Binder design against a DUF559 domain-containing protein from Corynebacterium

A tryptophan on a helix near the target's N-terminus is the most distinctive residue of this site, which also takes in neighbouring loops. The target is a DUF559 domain-containing protein from Corynebacterium, possibly just one domain of it, and the binder is a helical miniprotein of 63 residues. All structures and binding effects here are inferred by computation, and none is measured.

Target sequence: MRRAPLESWARAQILTADLPEITSVEPQVPVLGGSRRVDLMVNGFLVVETDGELKYDGSTGVAPTEQMRRDRERDRELSNAGIPRMHVTYGDLANVVKGESRFIRMLRETLQAHARRAA

Starting binder: MEEVEEKAAKEAKKQGVSPKIINKAKKLFFLSIEDDYSDEELEIIFKLILNFLVLLEERAKQQ

Predicted complex (target, then binder):
Amino acid sequence: MRRAPLESWARAQILTADLPEITSVEPQVPVLGGSRRVDLMVNGFLVVETDGELKYDGSTGVAPTEQMRRDRERDRELSNAGIPRMHVTYGDLANVVKGESRFIRMLRETLQAHARRAA
Amino acid sequence: MEEVEEKAAKEAKKQGVSPKIINKAKKLFFLSIEDDYSDEELEIIFKLILNFLVLLEERAKQQ
Repeated sequence: MRRAPLESWARAQILTADLPEITSVEPQVPVLGGSRRVDLMVNGFLVVETDGELKYDGSTGVAPTEQMRRDRERDRELSNAGIPRMHVTYGDLANVVKGESRFIRMLRETLQAHARRAA
Repeated sequence: MEEVEEKAAKEAKKQGVSPKIINKAKKLFFLSIEDDYSDEELEIIFKLILNFLVLLEERAKQQ
């Protein structure tokens, strides 16, 4: 059985990229008054969730179909609260083109889009 | 027993990975890990970071 803590890898990629759009990255941030904890929060507002294969193979002690239901419920709660989020896969982290991962490109584009709306 | 990242770093040095990349991988590793990871998980994290930095360098050479 394999578990890869993808959130630590994603955090390392963010630190490596040193993007000017990023002012903070915090792991394991409580949200919704503490009822939920998210993998990473960027700039105090953007949730980054890593979606590892591990959580759907039963290794978490929860049946795969029940885990999918809990994930949908969590996504619905975050969406209803207006909390913006990215879902990041292993492939996003591993796929590198022109000196950056697909994850970092997506993150930069997302932050730039939010900055344009806030301006 | 030898620390997980030191064992992996020695292996990488044998494979020809530059000391610059290895030292950067160690720095990023310690900035990115949590207290509750097992040794197996720590090894996975370090190798993911190291291999990512190697790949990043390889892709930069193709520009």

In the starting model, the binder's second helix lies against the target's Ser8, Ala12 and Leu15. Its third helix runs from the target's Pro5 past Trp9 to the loop carrying Val96. Each variant below makes one or two replacements in the parent, meaning the best binder so far, and is compared with it.

Q: What does Ser32Ala/Leu55Met do to the starting binder?

A: It is predicted to weaken binding. In the parent, Ser32 on the second helix hydrogen-bonds to the target's Ser8 and the backbone of Ala12, while Leu55 on the third rests against the target's Val96. The variant cannot be placed reliably. Losing the serine hydroxyl may matter, but either replacement could be responsible.

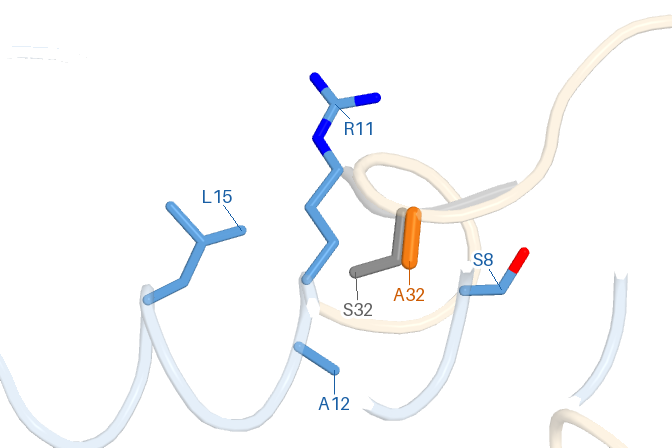
Ser32Ala near the target's Ser8, Arg11, Ala12 and Leu15, with the old side chain gray, the new one orange and target residues blue. Here and below, any dashes link polar atoms that lie close in one sampled model; only those that persist from model to model count as bonds in the text.

Q: How does Tyr37Trp fare?

A: This variant is expected to reduce affinity sharply. Tyr37, in the loop before the binder's third helix, hydrogen-bonds to the target's Ser8. Tryptophan is bulkier and lacks the hydroxyl, so it may be unable to make that bond, though the modelled complex is too uncertain to confirm this.

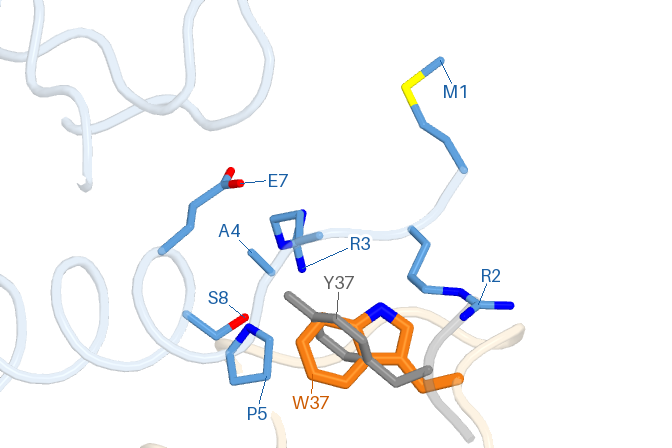
Tyr37Trp with the target's Ala4, Pro5, Glu7 and Ser8.

Q: What follows from Glu34Gln/Glu41Asp?

A: The pair is predicted to strengthen binding and becomes the parent. Loop residue 34 trades a salt bridge with the target's Arg11 for a hydrogen bond to Glu7 and contact with Pro27. On the third helix, the shorter Asp41 stays against the target's Pro5 and gains a salt bridge with Arg2.

The binder's Glu40 also pairs with that arginine, while its Tyr37 and Ile44 reach the target's Ala4 and Met1 respectively. A closer fit to the target's N-terminus is a plausible explanation, but the credit cannot be divided between the replacements.

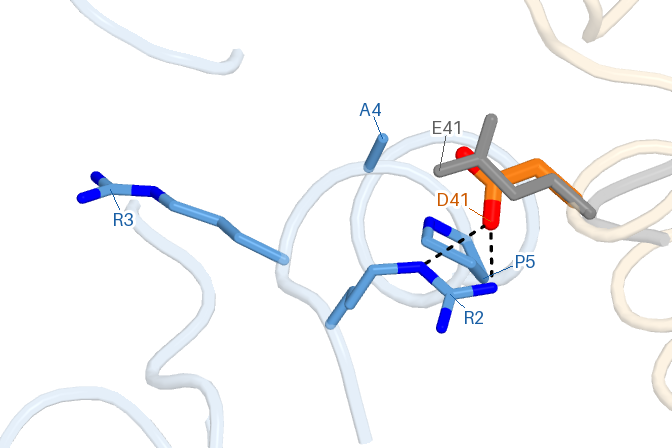
Glu41Asp with the target's Arg2, Arg3, Ala4 and Pro5.

Q: What is the effect of Arg59Gln?

A: It is expected to enhance affinity, and it is carried forward. Arg59, late in the third helix, touches the target's Val96 and hydrogen-bonds to its backbone. Gln59 keeps both interactions and adds bonds to the backbone of the target's Lys98 and Gly99. An amide can both donate and accept hydrogen bonds, which probably suits this exposed loop.

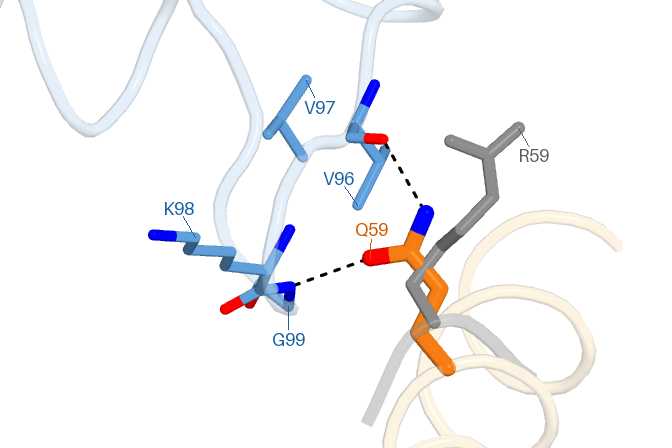
Arg59Gln with the target's Val96, Val97, Lys98 and Gly99.

Q: How does Phe52Tyr compare?

A: Predicted binding is about the same, so the parent stays. Phe52, in the middle of the third helix, nestles among the target's Trp9, Gln13, Thr16 and Val96. Tyrosine meets the same residues, and its hydroxyl seems to fit without adding anything useful.

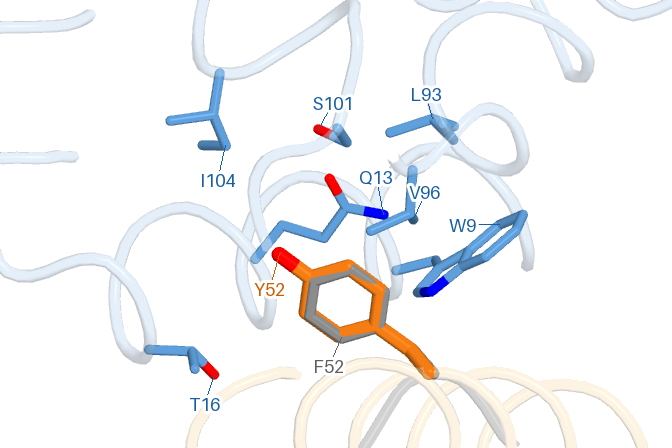
Phe52Tyr among the target's Trp9, Gln13, Thr16 and Val96.

Q: What happens with Leu56Ile?

A: Expected affinity hardly changes. Leu56, a turn further along the binder helix, lies against the target's Gly99. Isoleucine only grazes that glycine, Thr16 and Val96, suggesting that a snug fit here is not essential.

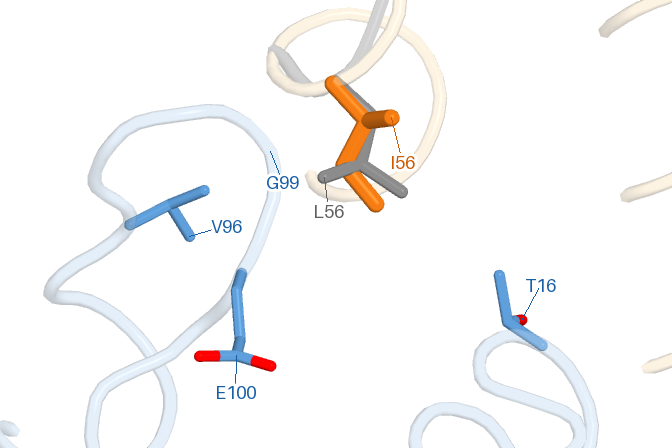
Leu56Ile near the target's Thr16, Val96 and Gly99.

Q: What does Gln34Glu/Leu55Phe bring?

A: This variant is predicted to bind much worse. Gln34 only skims the target in the parent, and glutamate restores the salt bridge with the target's Arg11. Phe55 still meets the target's Val96, but the binder loses Phe52's contact with Thr16 and Gln59's bond to the Lys98 backbone. The larger ring may shift the helix; whatever the cause, a regained salt bridge does not ensure a better result.

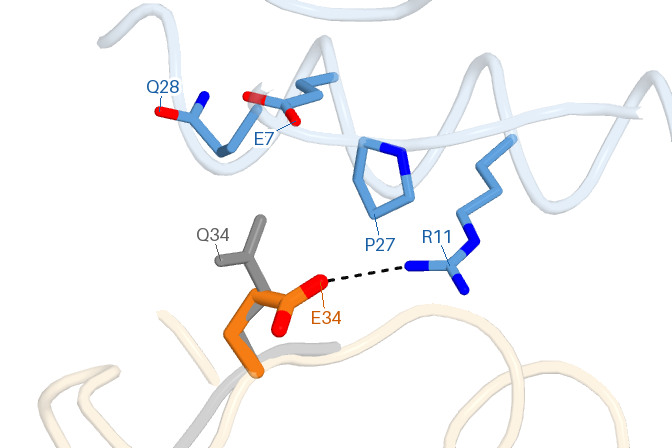
Gln34Glu with the target's Glu7, Arg11, Pro27 and Gln28.

Q: How does Glu40Val/Phe52Leu perform?

A: It is far inferior by the score, and no dependable complex emerges. On the third helix, valine removes the charge that pairs with the target's Arg2, while leucine removes the aromatic ring beside the target's Trp9. Either loss could be costly.

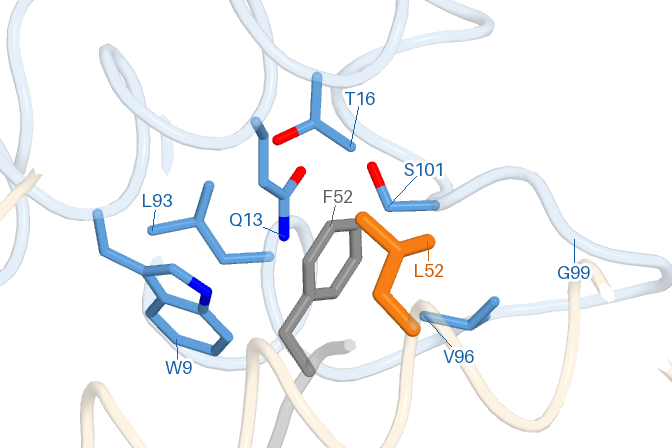
Phe52Leu with the target's Trp9, Gln13, Thr16 and Val96.

Q: What comes of Leu48Arg?

A: The replacement is expected to reduce affinity. Leu48 on the third helix leans against the target's Trp9, and arginine keeps that contact. The contacts alone do not explain the decline, although placing a charge on a largely nonpolar patch may carry a penalty.

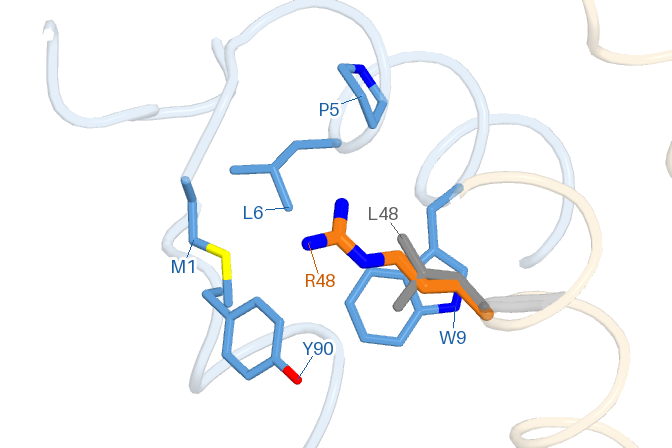
Leu48Arg with the target's Met1, Pro5, Trp9 and Tyr90.

Q: What about Phe52Gln/Leu53Trp?

A: Together they are predicted to weaken binding greatly, and the binder's position becomes uncertain. Glutamine puts a flexible polar group where a ring met the target's Trp9 and Val96. Tryptophan adds bulk where Leu53 only brushes the target's Thr16. Their effects cannot be separated.

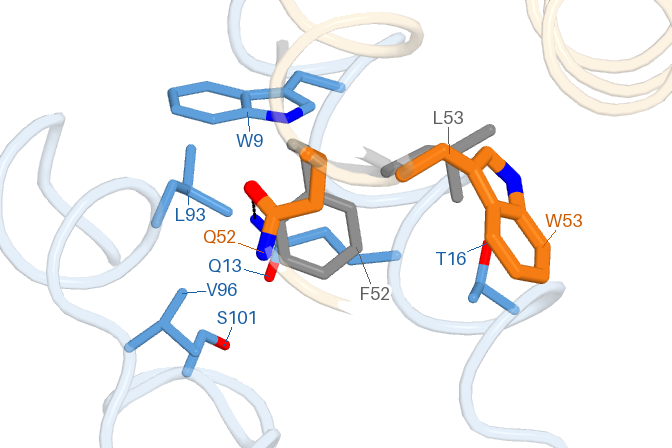
Phe52Gln/Leu53Trp with the target's Trp9, Gln13, Thr16 and Val96.

Q: How does Tyr37Glu turn out?

A: It is level with the parent by the score. Glutamate keeps the hydrogen bond to the target's Ser8 but gives up contact with Ala4, and the binder's Ser32 sits less closely against Ser8. Taken with the tryptophan result, this suggests that a suitably placed polar group matters more at position 37 than a ring.

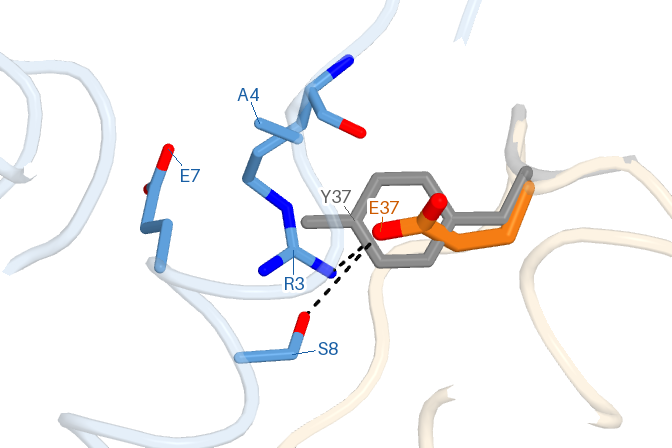
Tyr37Glu with the target's Arg3, Ala4, Glu7 and Ser8.

Q: What does Leu28Ala/Ile33Val do?

A: A large reduction in affinity is expected. Leu28 on the second helix covers the target's Leu15, whereas alanine loses that contact and only grazes Ala12 and Thr16. Loop residue 33 stays at the fringe of the target's Ser8. Third-helix contacts shift too, with the binder's Leu53 taking over from Phe52 at the target's Thr16. The lost leucine contact is the likelier cause, though it is not tested alone.

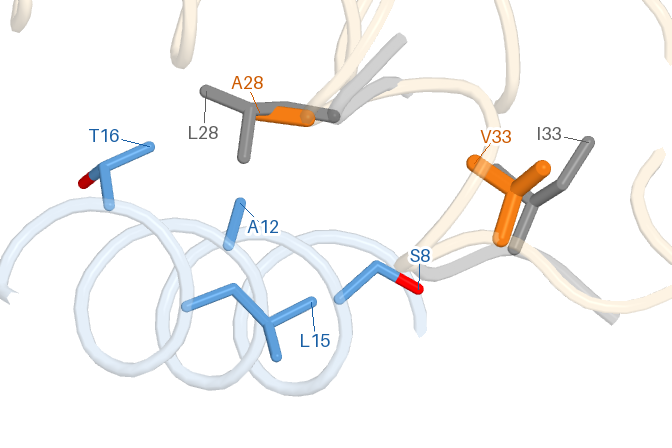
Leu28Ala/Ile33Val near the target's Ser8, Ala12, Leu15 and Thr16.

Q: What is the result of Phe52Ile?

A: The variant is predicted to bind far worse, and the model finds no trustworthy placement for it. This replacement isolates position 52. Isoleucine is hydrophobic but smaller and branched near the backbone, so it probably cannot span the target's Trp9, Gln13, Thr16 and Val96 as a flat ring does.

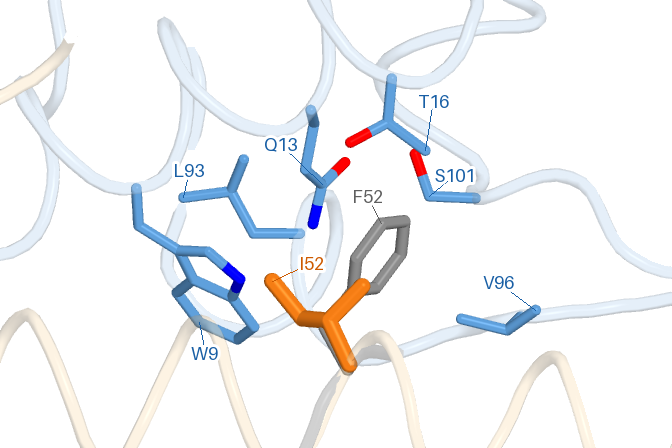
Phe52Ile laid onto the earlier design's pose, with the target's Trp9, Gln13, Thr16 and Val96.

Q: How does Glu43Ala/Phe52Tyr compare?

A: No appreciable change in affinity is expected. Residue 43 on the third helix makes no lasting contact with the target in either form. Tyr52 still meets the target's Gln13, Thr16 and Val96, although its contact with Trp9 drops away in this model.

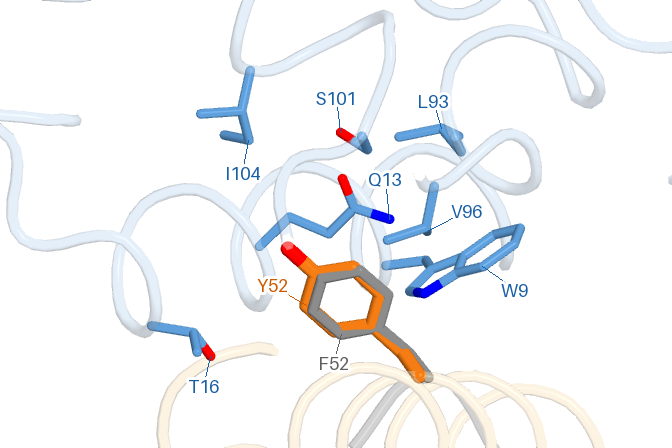
Phe52Tyr near the target's Trp9, Gln13, Thr16 and Val96.

Q: What does Leu53Ile change?

A: Predicted binding stays much as it was. Both side chains merely brush the target's Thr16, so this edge of the binder appears indifferent to the difference in branching.

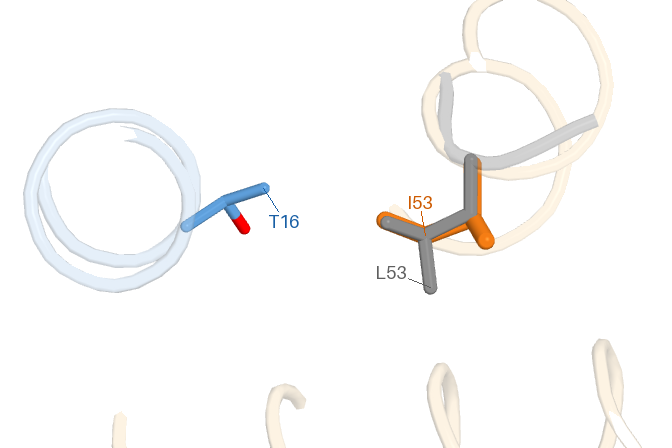
Leu53Ile beside the target's Thr16.

Q: What is the effect of Lys10Arg/Ile45Thr?

A: This variant is superior by the score and becomes the parent. Residue 10, on the binder's first helix, has no persistent target contact before or after. On the third helix, Thr45 keeps isoleucine's contact with the target's Pro5 but no longer reaches Ser8.

The binder's Tyr37 now settles against that serine and hydrogen-bonds to the target's Ala4 backbone, while the binder's Ser32 loses its bond to the Ala12 backbone. The smaller threonine may make room for the tyrosine, but a contribution from Arg10 cannot be excluded.

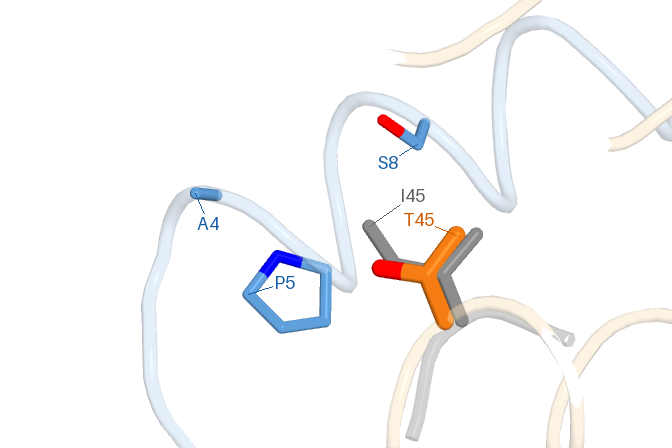
Ile45Thr with the target's Ala4, Pro5 and Ser8.

Q: How does Leu56Val/Gln63Ile fare?

A: It is predicted to bind worse. Val56 still touches the target's Gly99, and the binder's last residue loses a faint contact with the target's Lys98. New contacts even appear, from the binder's Leu48 and Ile49 to the target's Trp9 and from Gln59 to Val97, so the contacts offer no clear explanation.

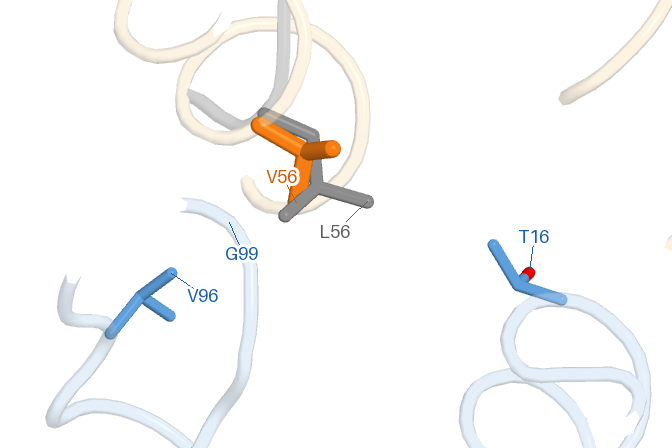
Leu56Val near the target's Thr16, Val96 and Gly99.

Q: What does Phe52Tyr do in the current parent?

A: Expected affinity is again essentially unchanged. The ring keeps its contacts with the target's Trp9, Gln13, Thr16 and Val96. A backbone hydrogen bond appears between the binder's Leu48 and that tryptophan, with no evident benefit.

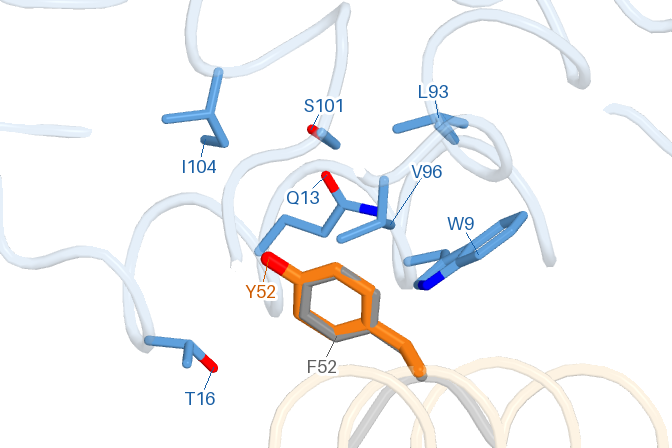
Phe52Tyr with the target's Trp9, Gln13, Thr16 and Val96.

Q: What happens with Thr45Ile/Phe52Pro?

A: The pair is predicted to weaken binding severely, leaving no credible model of the complex. Isoleucine beside the target's Pro5 was compatible with earlier parents, so proline is the stronger suspect. It removes the aromatic ring and, lacking a backbone NH, tends to disrupt a helix.

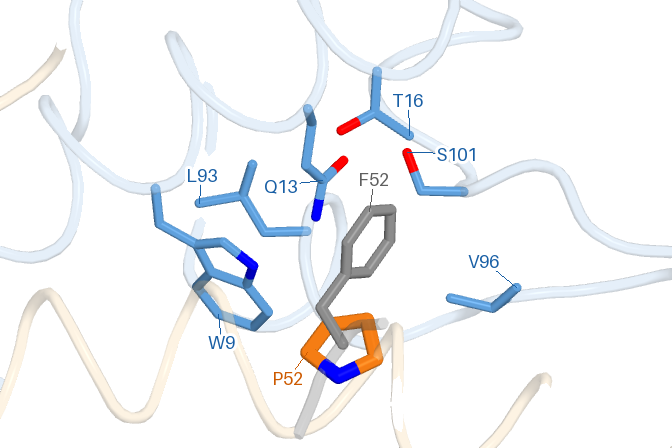
Phe52Pro laid onto the earlier design's pose, with the target's Trp9, Gln13, Thr16 and Val96.

The best design overall carries Lys10Arg/Glu34Gln/Glu41Asp/Ile45Thr/Arg59Gln. It is predicted to bind far better than the starting binder, and its interface is modelled with confidence.

Final binder: MEEVEEKAAREAKKQGVSPKIINKAKKLFFLSIQDDYSDEDLEITFKLILNFLVLLEEQAKQQ

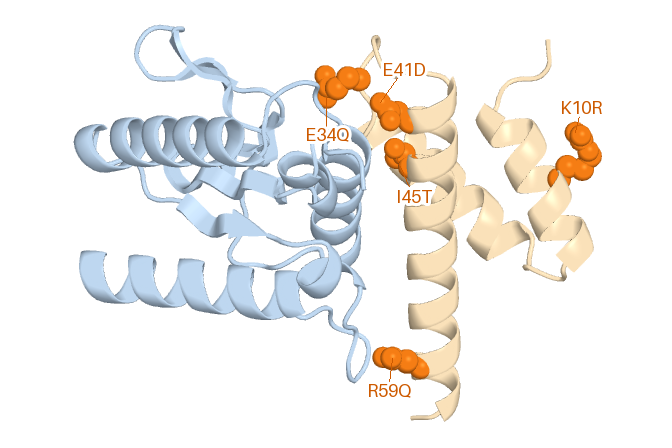
The whole final complex, with the target pale blue, the binder pale orange and side chains that differ from the start as orange spheres.

For this target, the predictions favor an aromatic ring at binder position 52, either phenylalanine or tyrosine, among the target's Trp9, Gln13, Thr16 and Val96. They favor keeping the binder's leucines around it: Leu48 against the target's Trp9, Leu55 against Val96 and Leu28 against Leu15, though the last two were only changed in pairs.

Polar groups suit the ends of the interface. The modelled preference is for glutamine at binder position 59, facing the target's backbone at Val96, Lys98 and Gly99, and for tyrosine or glutamate at 37 to bond with the target's Ser8, alongside the binder's Ser32. The binder's Asp41 by the target's Arg2, Thr45 by Pro5, and Gln34 all belong to favorable pairs, with their individual shares unknown.

Binder positions 53 and 56 tolerate isoleucine. The predictions argue against a nonaromatic residue at 52, tryptophan at 37 and arginine at 48.